Side-chain preferences of an antibody Fv against ribosomal protein uL22

The target was uL22, a protein of the large ribosomal subunit, from an Omnitrophica bacterium. Its site consisted mostly of helical surface and adjoining loops, where hydrophobic side chains lay among charged ones.

Target sequence: MVSRSIARYIRVSTRKTGNVLDLVRGLPVVKAESVLDTINKRPAIYIKRALRSAVDSAEKKSKLTPADLYISMVKADKGPSLKRYRAASMGRATMIKHRTTHITLELDKIKRPEVKTIKEEARNKAKVKPQKVKIRKTSSKKEGA

Starting Fv: VH: QVQLQESGPGLVKPSETLSLTCTVSGFSLENSMLHWVRQAPGKGLEWLGVIIPKILTDYNTPFTSRLTISVDTSKNQFSLKLSSVTAADTAVYYCAREEKSGSLHWGQGTLVTVSS VL: EIVLTQSPDFQSVTPKEKVTITCRASQSVHNLLHWYQQKPDQSPKLLIKHASTLQSGIPSRFSGSGSGTDFTLTINSLEAEDAATYYCQQSAFLGTTFGQGTKLEIK

Predicted complex (target, then binder):
Amino acid sequence: MVSRSIARYIRVSTRKTGNVLDLVRGLPVVKAESVLDTINKRPAIYIKRALRSAVDSAEKKSKLTPADLYISMVKADKGPSLKRYRAASMGRATMIKHRTTHITLELDKIKRPEVKTIKEEARNKAKVKPQKVKIRKTSSKKEGA
Amino acid sequence: QVQLQESGPGLVKPSETLSLTCTVSGFSLENSMLHWVRQAPGKGLEWLGVIIPKILTDYNTPFTSRLTISVDTSKNQFSLKLSSVTAADTAVYYCAREEKSGSLHWGQGTLVTVSS
Amino acid sequence: EIVLTQSPDFQSVTPKEKVTITCRASQSVHNLLHWYQQKPDQSPKLLIKHASTLQSGIPSRFSGSGSGTDFTLTINSLEAEDAATYYCQQSAFLGTTFGQGTKLEIK
């Protein structure tokens, strides 16, 4: 787990939120942002904010970019109801409950074979894994070898 | 184990509606990104649109006024309707499922000829 | 709207030579670019996913590289069976797009 974002007390249905979360669960972040931008439903707004927060955390903490990340876990949990009273006619009041939802979203690093999927020419025959070292020392980048 | 199979008429008259069905097996249509792609004879691949059941539909810009993609989860099918066809719509039509990698798992393809 | 431009459009190649096909995206697609081979009357066949990951069952003479906007498919020692049309595909956005294709023929 590279980063986590929790959005609490979101005033949207937990079921409706879950439907959108199911769509983006497991997607690369770049793809998930594109999908959420296209969805014209209220839960997508809150999910996109949570996603951006988690990406920003990953960038600060681990120097990873959106291209390095995928959504490893998302869930929507029912939050407490917020009670509000509205005046009704004849001096009476009615109780209005506002349901809330908590969104938890986690990002992890995309696992690529470091590959060397390349069958190569002679270079491949040299097999770079021995301590030879034409290697980039900088780690984890998209082409990090 | 994932399979997609296109079916529908091979010949459609100009100005009519081209209607195709993709029958799927080996995966659930829910939470799937389901595409239609076509290829005119001797030409390249052209993306038509995507449906995510109960969530969204998005179409390639030239087709927004003529194209409808729909899904019937009870029959494990999703469908394409392209209205007001001309000879330029003659092509092999593919249905495809987008895998988590973003690459496509393709159906067999079906040729549709638009001719009088 | 992402445009993918392949080069060359066509190449006639002697067996056992190295072949390089490029794909250039009009804006960054990160590593969400895939390569397909298509022979006449067949569906496209996935060769490379995520720019550089070889699909299971594909011969190791195929390789891919690049990220962002510039990508390359390489066939290290061309075989006669590699005569086909090759396409790149981006999946960075909800709408996918394809390059115009590169046809390889054997001399």

Effects on binding described here were predicted from computed structures, and none should be taken as an experimental result. Binder residues are marked VH or VL and numbered sequentially along each chain, not by an antibody scheme. Each candidate was made from, and compared with, the incumbent, meaning the best design so far.

1. The first candidate combined I to L at VH position 52 with L to N at VL position 32. Predicted affinity fell sharply. VH I52 in CDR-H2 had rested against target L23, and VL L32 in CDR-L1 against target P28 and V30. No reliable pose emerged, so the new contacts were unknown. A polar amide probably suited that nonpolar patch poorly, although either edit could have been responsible.

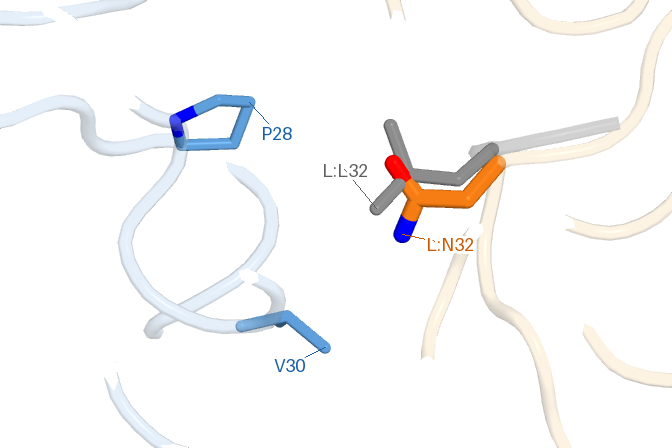
VL L32N is overlaid on the earlier pose near target P28 and V30, with the old side chain gray, the new one orange and target residues blue. Each close-up shows one of several predicted models, with close polar atoms joined by dashes; the description keeps to bonds found in a majority of the models.

2. With A to V at VL position 92 and L to H at VL position 94, the modelled interaction got weaker. In CDR-L3, VL A92 had only grazed target V30, K31 and S34, while VL L94 had touched target T38 and hydrogen-bonded through its backbone to target S34. The candidate could not be placed confidently. Crowding by valine and the polarity of histidine were both plausible causes.

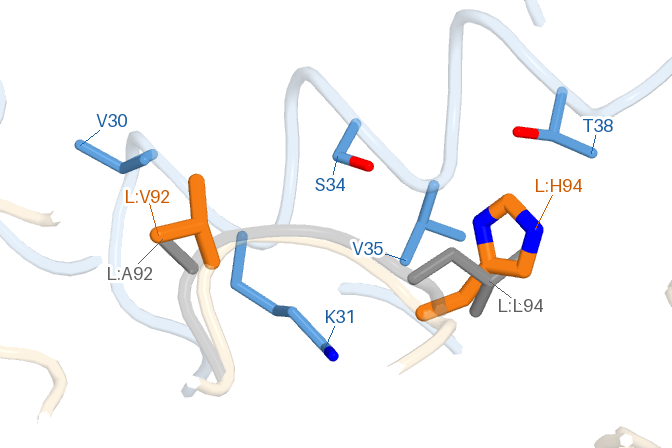
VL A92V and L94H are overlaid on the earlier pose beside target V30, K31, S34, V35 and T38.

3. Changing H to Y at VL position 30 and F to S at VL position 93 lowered predicted affinity. VL H30 had lain against target V30 and A67. VL F93 had covered target S34, with a backbone hydrogen bond to target K31. Serine may have offered too little packing surface, or tyrosine too much bulk, but the uncertain pose left this open.

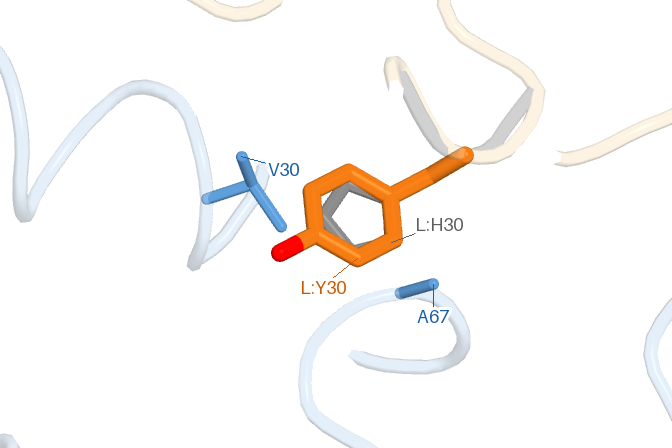
VL H30Y is shown on the earlier pose with target V30 and A67.

4. The edits E to S at VH position 98 and S to G at VL position 52 made the modelled interaction much weaker. VH E98 in CDR-H3 had formed a salt bridge with target K31, and VL S52 in CDR-L2 a hydrogen bond with target R112. There was no dependable new pose, but removing a carboxylate and a hydroxyl together could have cost both polar contacts.

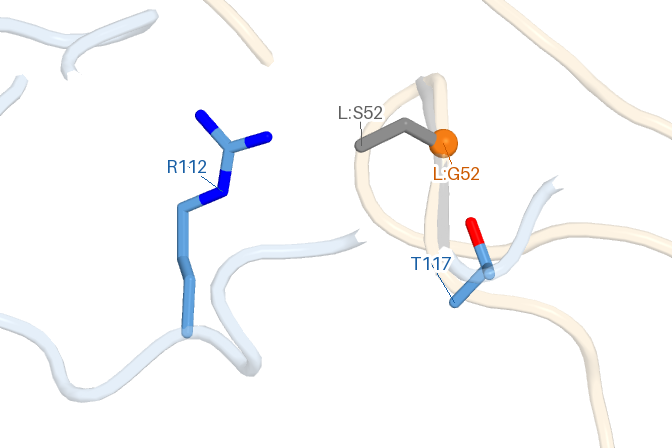
VL S52G is shown on the earlier pose with target R112 and T117.

5. This candidate carried L to V at VH position 56 and L to I at VL position 94. Predicted affinity was about unchanged, and the incumbent stayed. Despite a different pose, both new side chains still met target T38, and the backbone hydrogen bond from VL position 94 to target S34 survived. This patch appeared to accept more than one aliphatic shape.

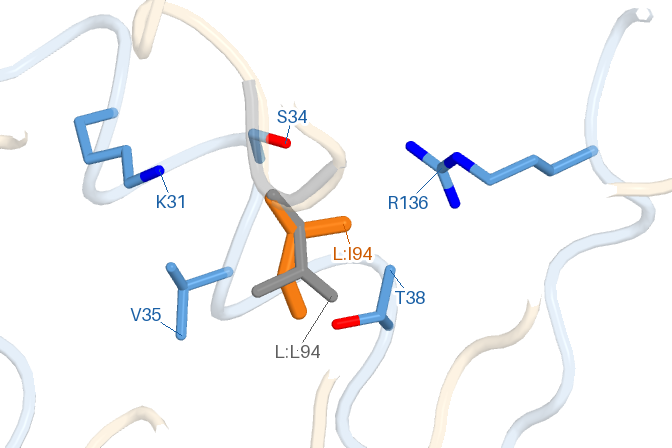
VL L94I is shown in the new pose, with the old binder overlaid, near target K31, S34, V35 and T38.

6. On its own, L to N at VL position 94 weakened the modelled interaction. Leucine had packed against target T38, whereas the asparagine variant had no trustworthy pose. The two side chains are similar in size, so polarity was the likelier problem, a reading consistent with the histidine and isoleucine candidates.

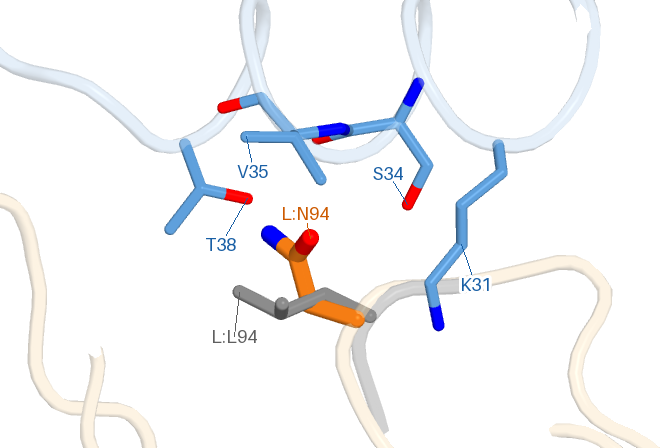
VL L94N is overlaid on the earlier pose beside target K31, S34, V35 and T38.

7. After M to R at VH position 33, predicted affinity fell. The CDR-H1 methionine had leaned on target K31, and the arginine's contacts could not be established. A positive charge beside that lysine may have been repelled, or may have competed for VH E98.

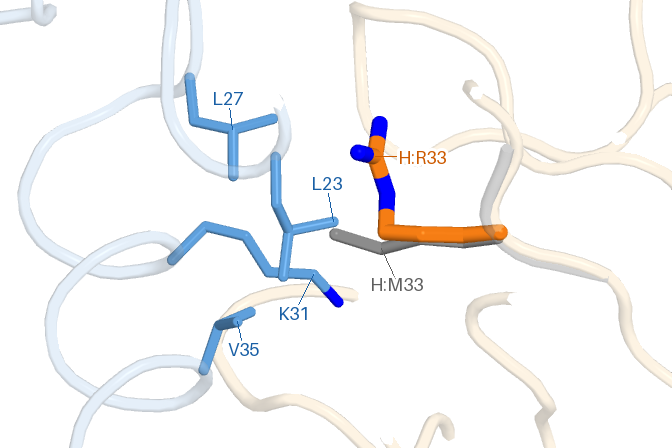
VH M33R is overlaid on the earlier pose among target L23, L27, K31 and V35.

8. Two CDR-H2 edits, K to D at VH position 54 and D to L at VH position 58, strengthened the modelled interaction, and both entered the incumbent. VH position 54 only brushed target K41 before and after, while VH position 58 had no steady partner in either form. The pose shifted, but direct contacts did not explain the gain. An acid near target K41 might have eased repulsion, though neither edit was tested alone.

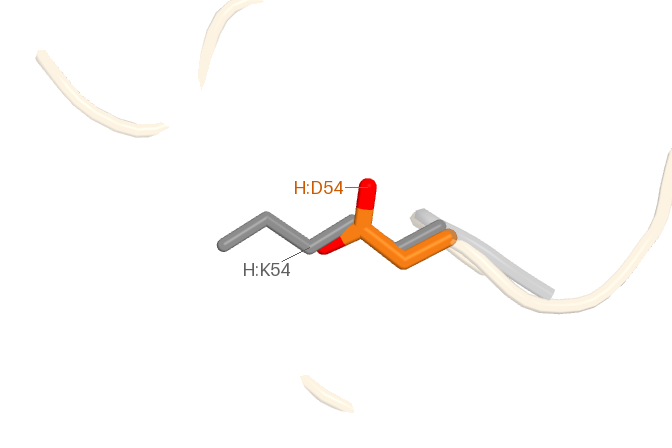
VH K54D is shown in the new pose with the old binder overlaid and no target residue near enough to draw.

9. With I to V at VH position 55, predicted affinity dropped. Valine reached target L23 and I39 in a shifted pose, just as isoleucine had. Being one carbon smaller, it probably filled the space less well: keeping the same partners need not mean packing equally closely.

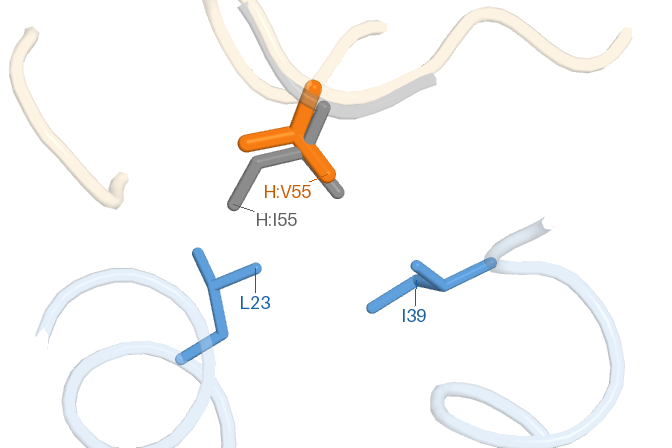
VH I55V is shown in the new pose, with the old binder overlaid, beside target L23 and I39.

10. Pairing M to R at VH position 33 with F to Y at VL position 93 left the modelled interaction far weaker. In the incumbent, VH M33 touched target L23 as well as K31, and VL F93 still lay over target S34. No pose was convincing. Arginine again seemed ill suited to a partly hydrophobic, positively charged spot. Tyrosine may have added to the loss, but the earlier arginine candidate had a different parent, so this remained uncertain.

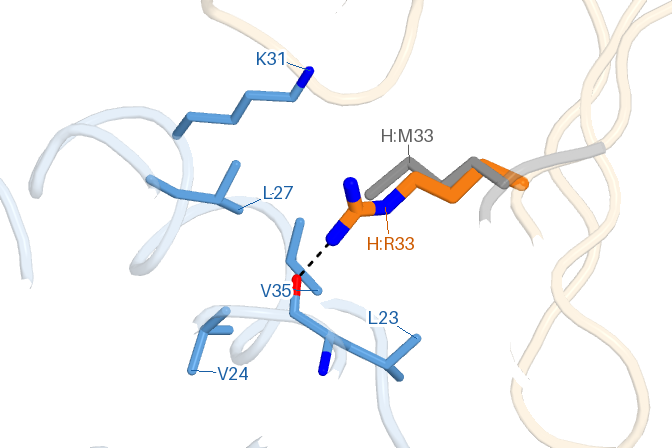
VH M33R is shown with target L23, V24, L27, K31 and V35.

11. Next came I to V at VH position 52 and E to W at VH position 98, and predicted affinity fell steeply. The old residues had supplied packing against target L23 and the salt bridge to target K31. The new arrangement was unresolved, but neutral tryptophan could not form that bridge. Both candidates lacking VH E98 fared very poorly, which suggested that the charge mattered, although each carried a second edit.

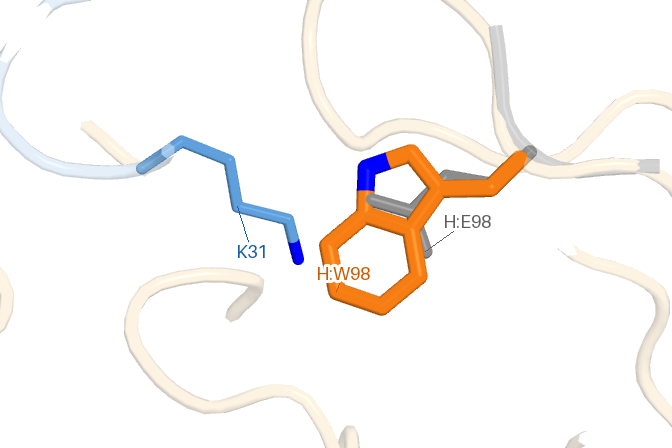
VH E98W is overlaid on the earlier pose next to target K31.

12. A single edit, F to I at VL position 93, raised predicted affinity and was carried forward. Isoleucine kept the backbone hydrogen bond to target K31 and the packing against target S34, so the contacts alone gave no explanation. Since the pose shifted, a more compact hydrophobic side chain may have let CDR-L3 settle better against the helix.

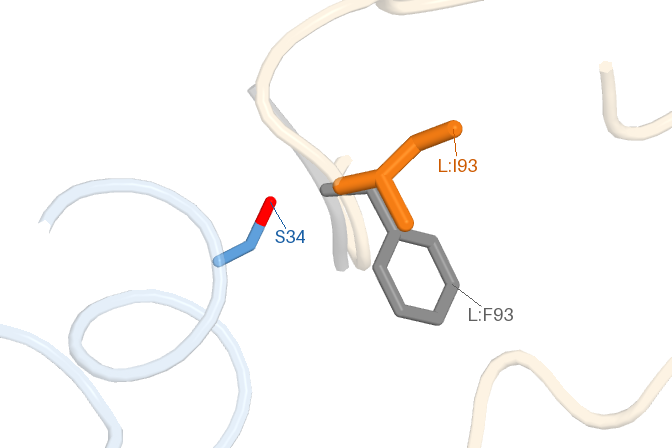
VL F93I is shown in the new pose, with the old binder overlaid, beside target S34.

13. When I to M at VH position 52 accompanied K to N at VH position 100, the modelled interaction got much weaker. In a different pose, methionine retained target L23 and also reached target V35. VH K100 had hydrogen-bonded to the backbone of target D22, L23 and R25 and lain along target L27, whereas asparagine merely touched target G26. Lysine's length and charged tip suit a cluster of backbone carbonyls, so losing it was a likely cause, though methionine could have contributed.

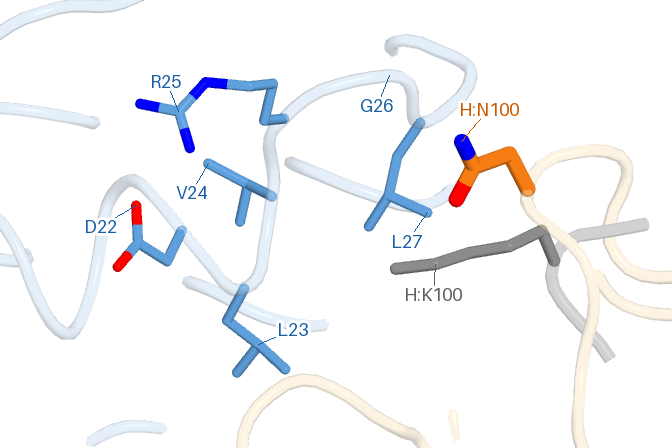
VH K100N is shown with the target stretch from D22 to L27.

14. With N to I at VL position 31 and G to S at VL position 95, predicted affinity rose, and the candidate became the incumbent. VL N31 had scarcely reached target A67, while isoleucine packed against target R112, plausibly along its aliphatic stem. VL position 95 made no lasting contact either way, but serine may have stiffened the loop, so the credit could not be divided. As the pose shifted, VL L94 gained target V35 and lost its hydrogen bond to target S34, and VH I55 left target L23.

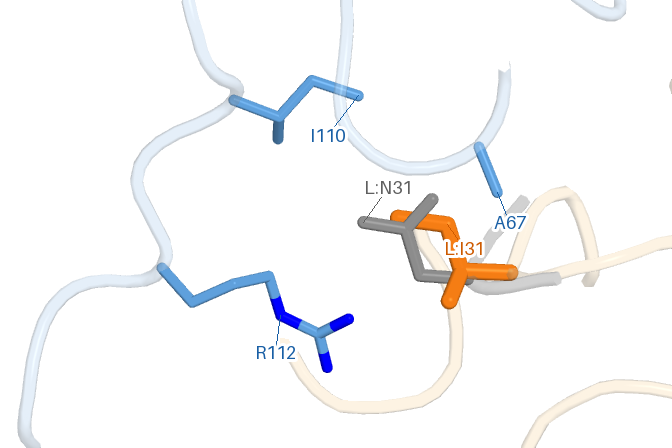
VL N31I is shown with target A67, I110 and R112.

15. The edits N to W at VH position 31 and H to R at VL position 50 greatly weakened the modelled interaction. VH N31 had packed against and hydrogen-bonded to target D22, whereas tryptophan lay on target N19 and L23. VL position 50 went from skimming target R112 to skimming target I110 and P113. The shifted pose added packing of VL I31 on target I110 and a backbone hydrogen bond between VL A92 and target K31. However, it separated VH M33 from target L23, VH L56 from target I39, and VH K100 from the backbone of target D22. The bulky indole may have displaced VH, and arginine near target R112 may also have been unfavorable.

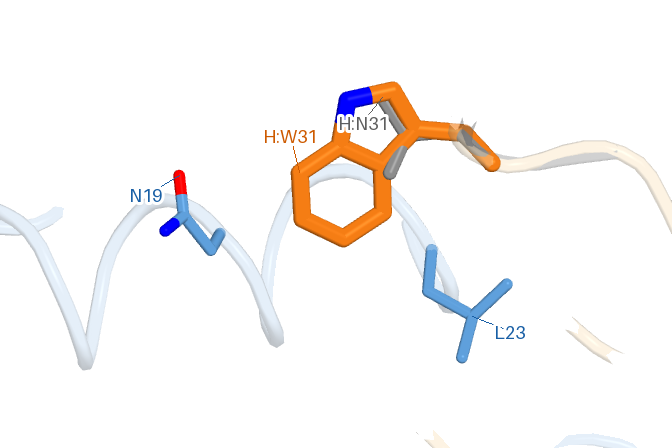
VH N31W is shown in the new pose, with the old binder overlaid, near target N19 and L23.

Candidate 14 was the best overall, with predicted affinity far above that of the start. It carried K to D at VH position 54, D to L at VH position 58, N to I at VL position 31, F to I at VL position 93 and G to S at VL position 95.

Final Fv: VH: QVQLQESGPGLVKPSETLSLTCTVSGFSLENSMLHWVRQAPGKGLEWLGVIIPDILTLYNTPFTSRLTISVDTSKNQFSLKLSSVTAADTAVYYCAREEKSGSLHWGQGTLVTVSS VL: EIVLTQSPDFQSVTPKEKVTITCRASQSVHILLHWYQQKPDQSPKLLIKHASTLQSGIPSRFSGSGSGTDFTLTINSLEAEDAATYYCQQSAILSTTFGQGTKLEIK

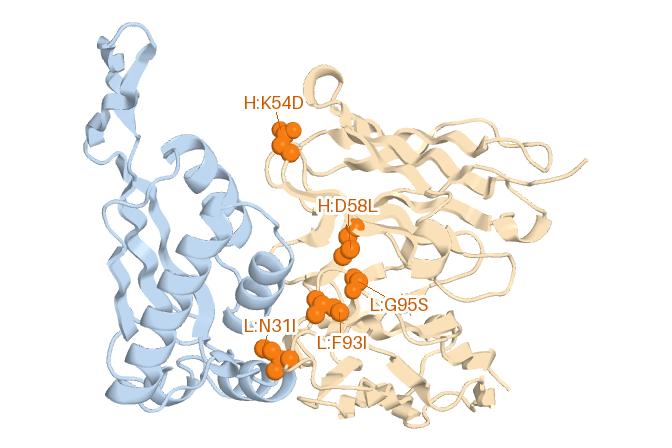
The whole final complex is shown with the target pale blue, the binder pale orange and side chains differing from the start as orange spheres.

For this target, the predictions favored aliphatic packing around a few polar anchors. In the confidently modelled final interface, those anchors were the acid VH E98 at target K31, the long, basic VH K100 at the backbone of target D22, L23 and R25, and hydrogen bonds from VH N31, VL S52 and the VL S91 backbone to target D22, R112 and K31, respectively. VH M33, I52, I55 and L56 covered target L23, T38 and I39. VL H30 and L32 covered the patch around target V30, VL I31 met target R112, and VL L94 met target V35 and T38.

Single edits favored isoleucine over valine at VH position 55 and over phenylalanine at VL position 93, and argued against arginine at VH position 33 and asparagine at VL position 94. Less certainly, paired edits favored aspartate at VH position 54 with leucine at VH position 58, and isoleucine at VL position 31 with serine at VL position 95. They also argued against replacing VH I52, making VL position 32 polar, or trading the polar anchors for shorter or bulkier side chains.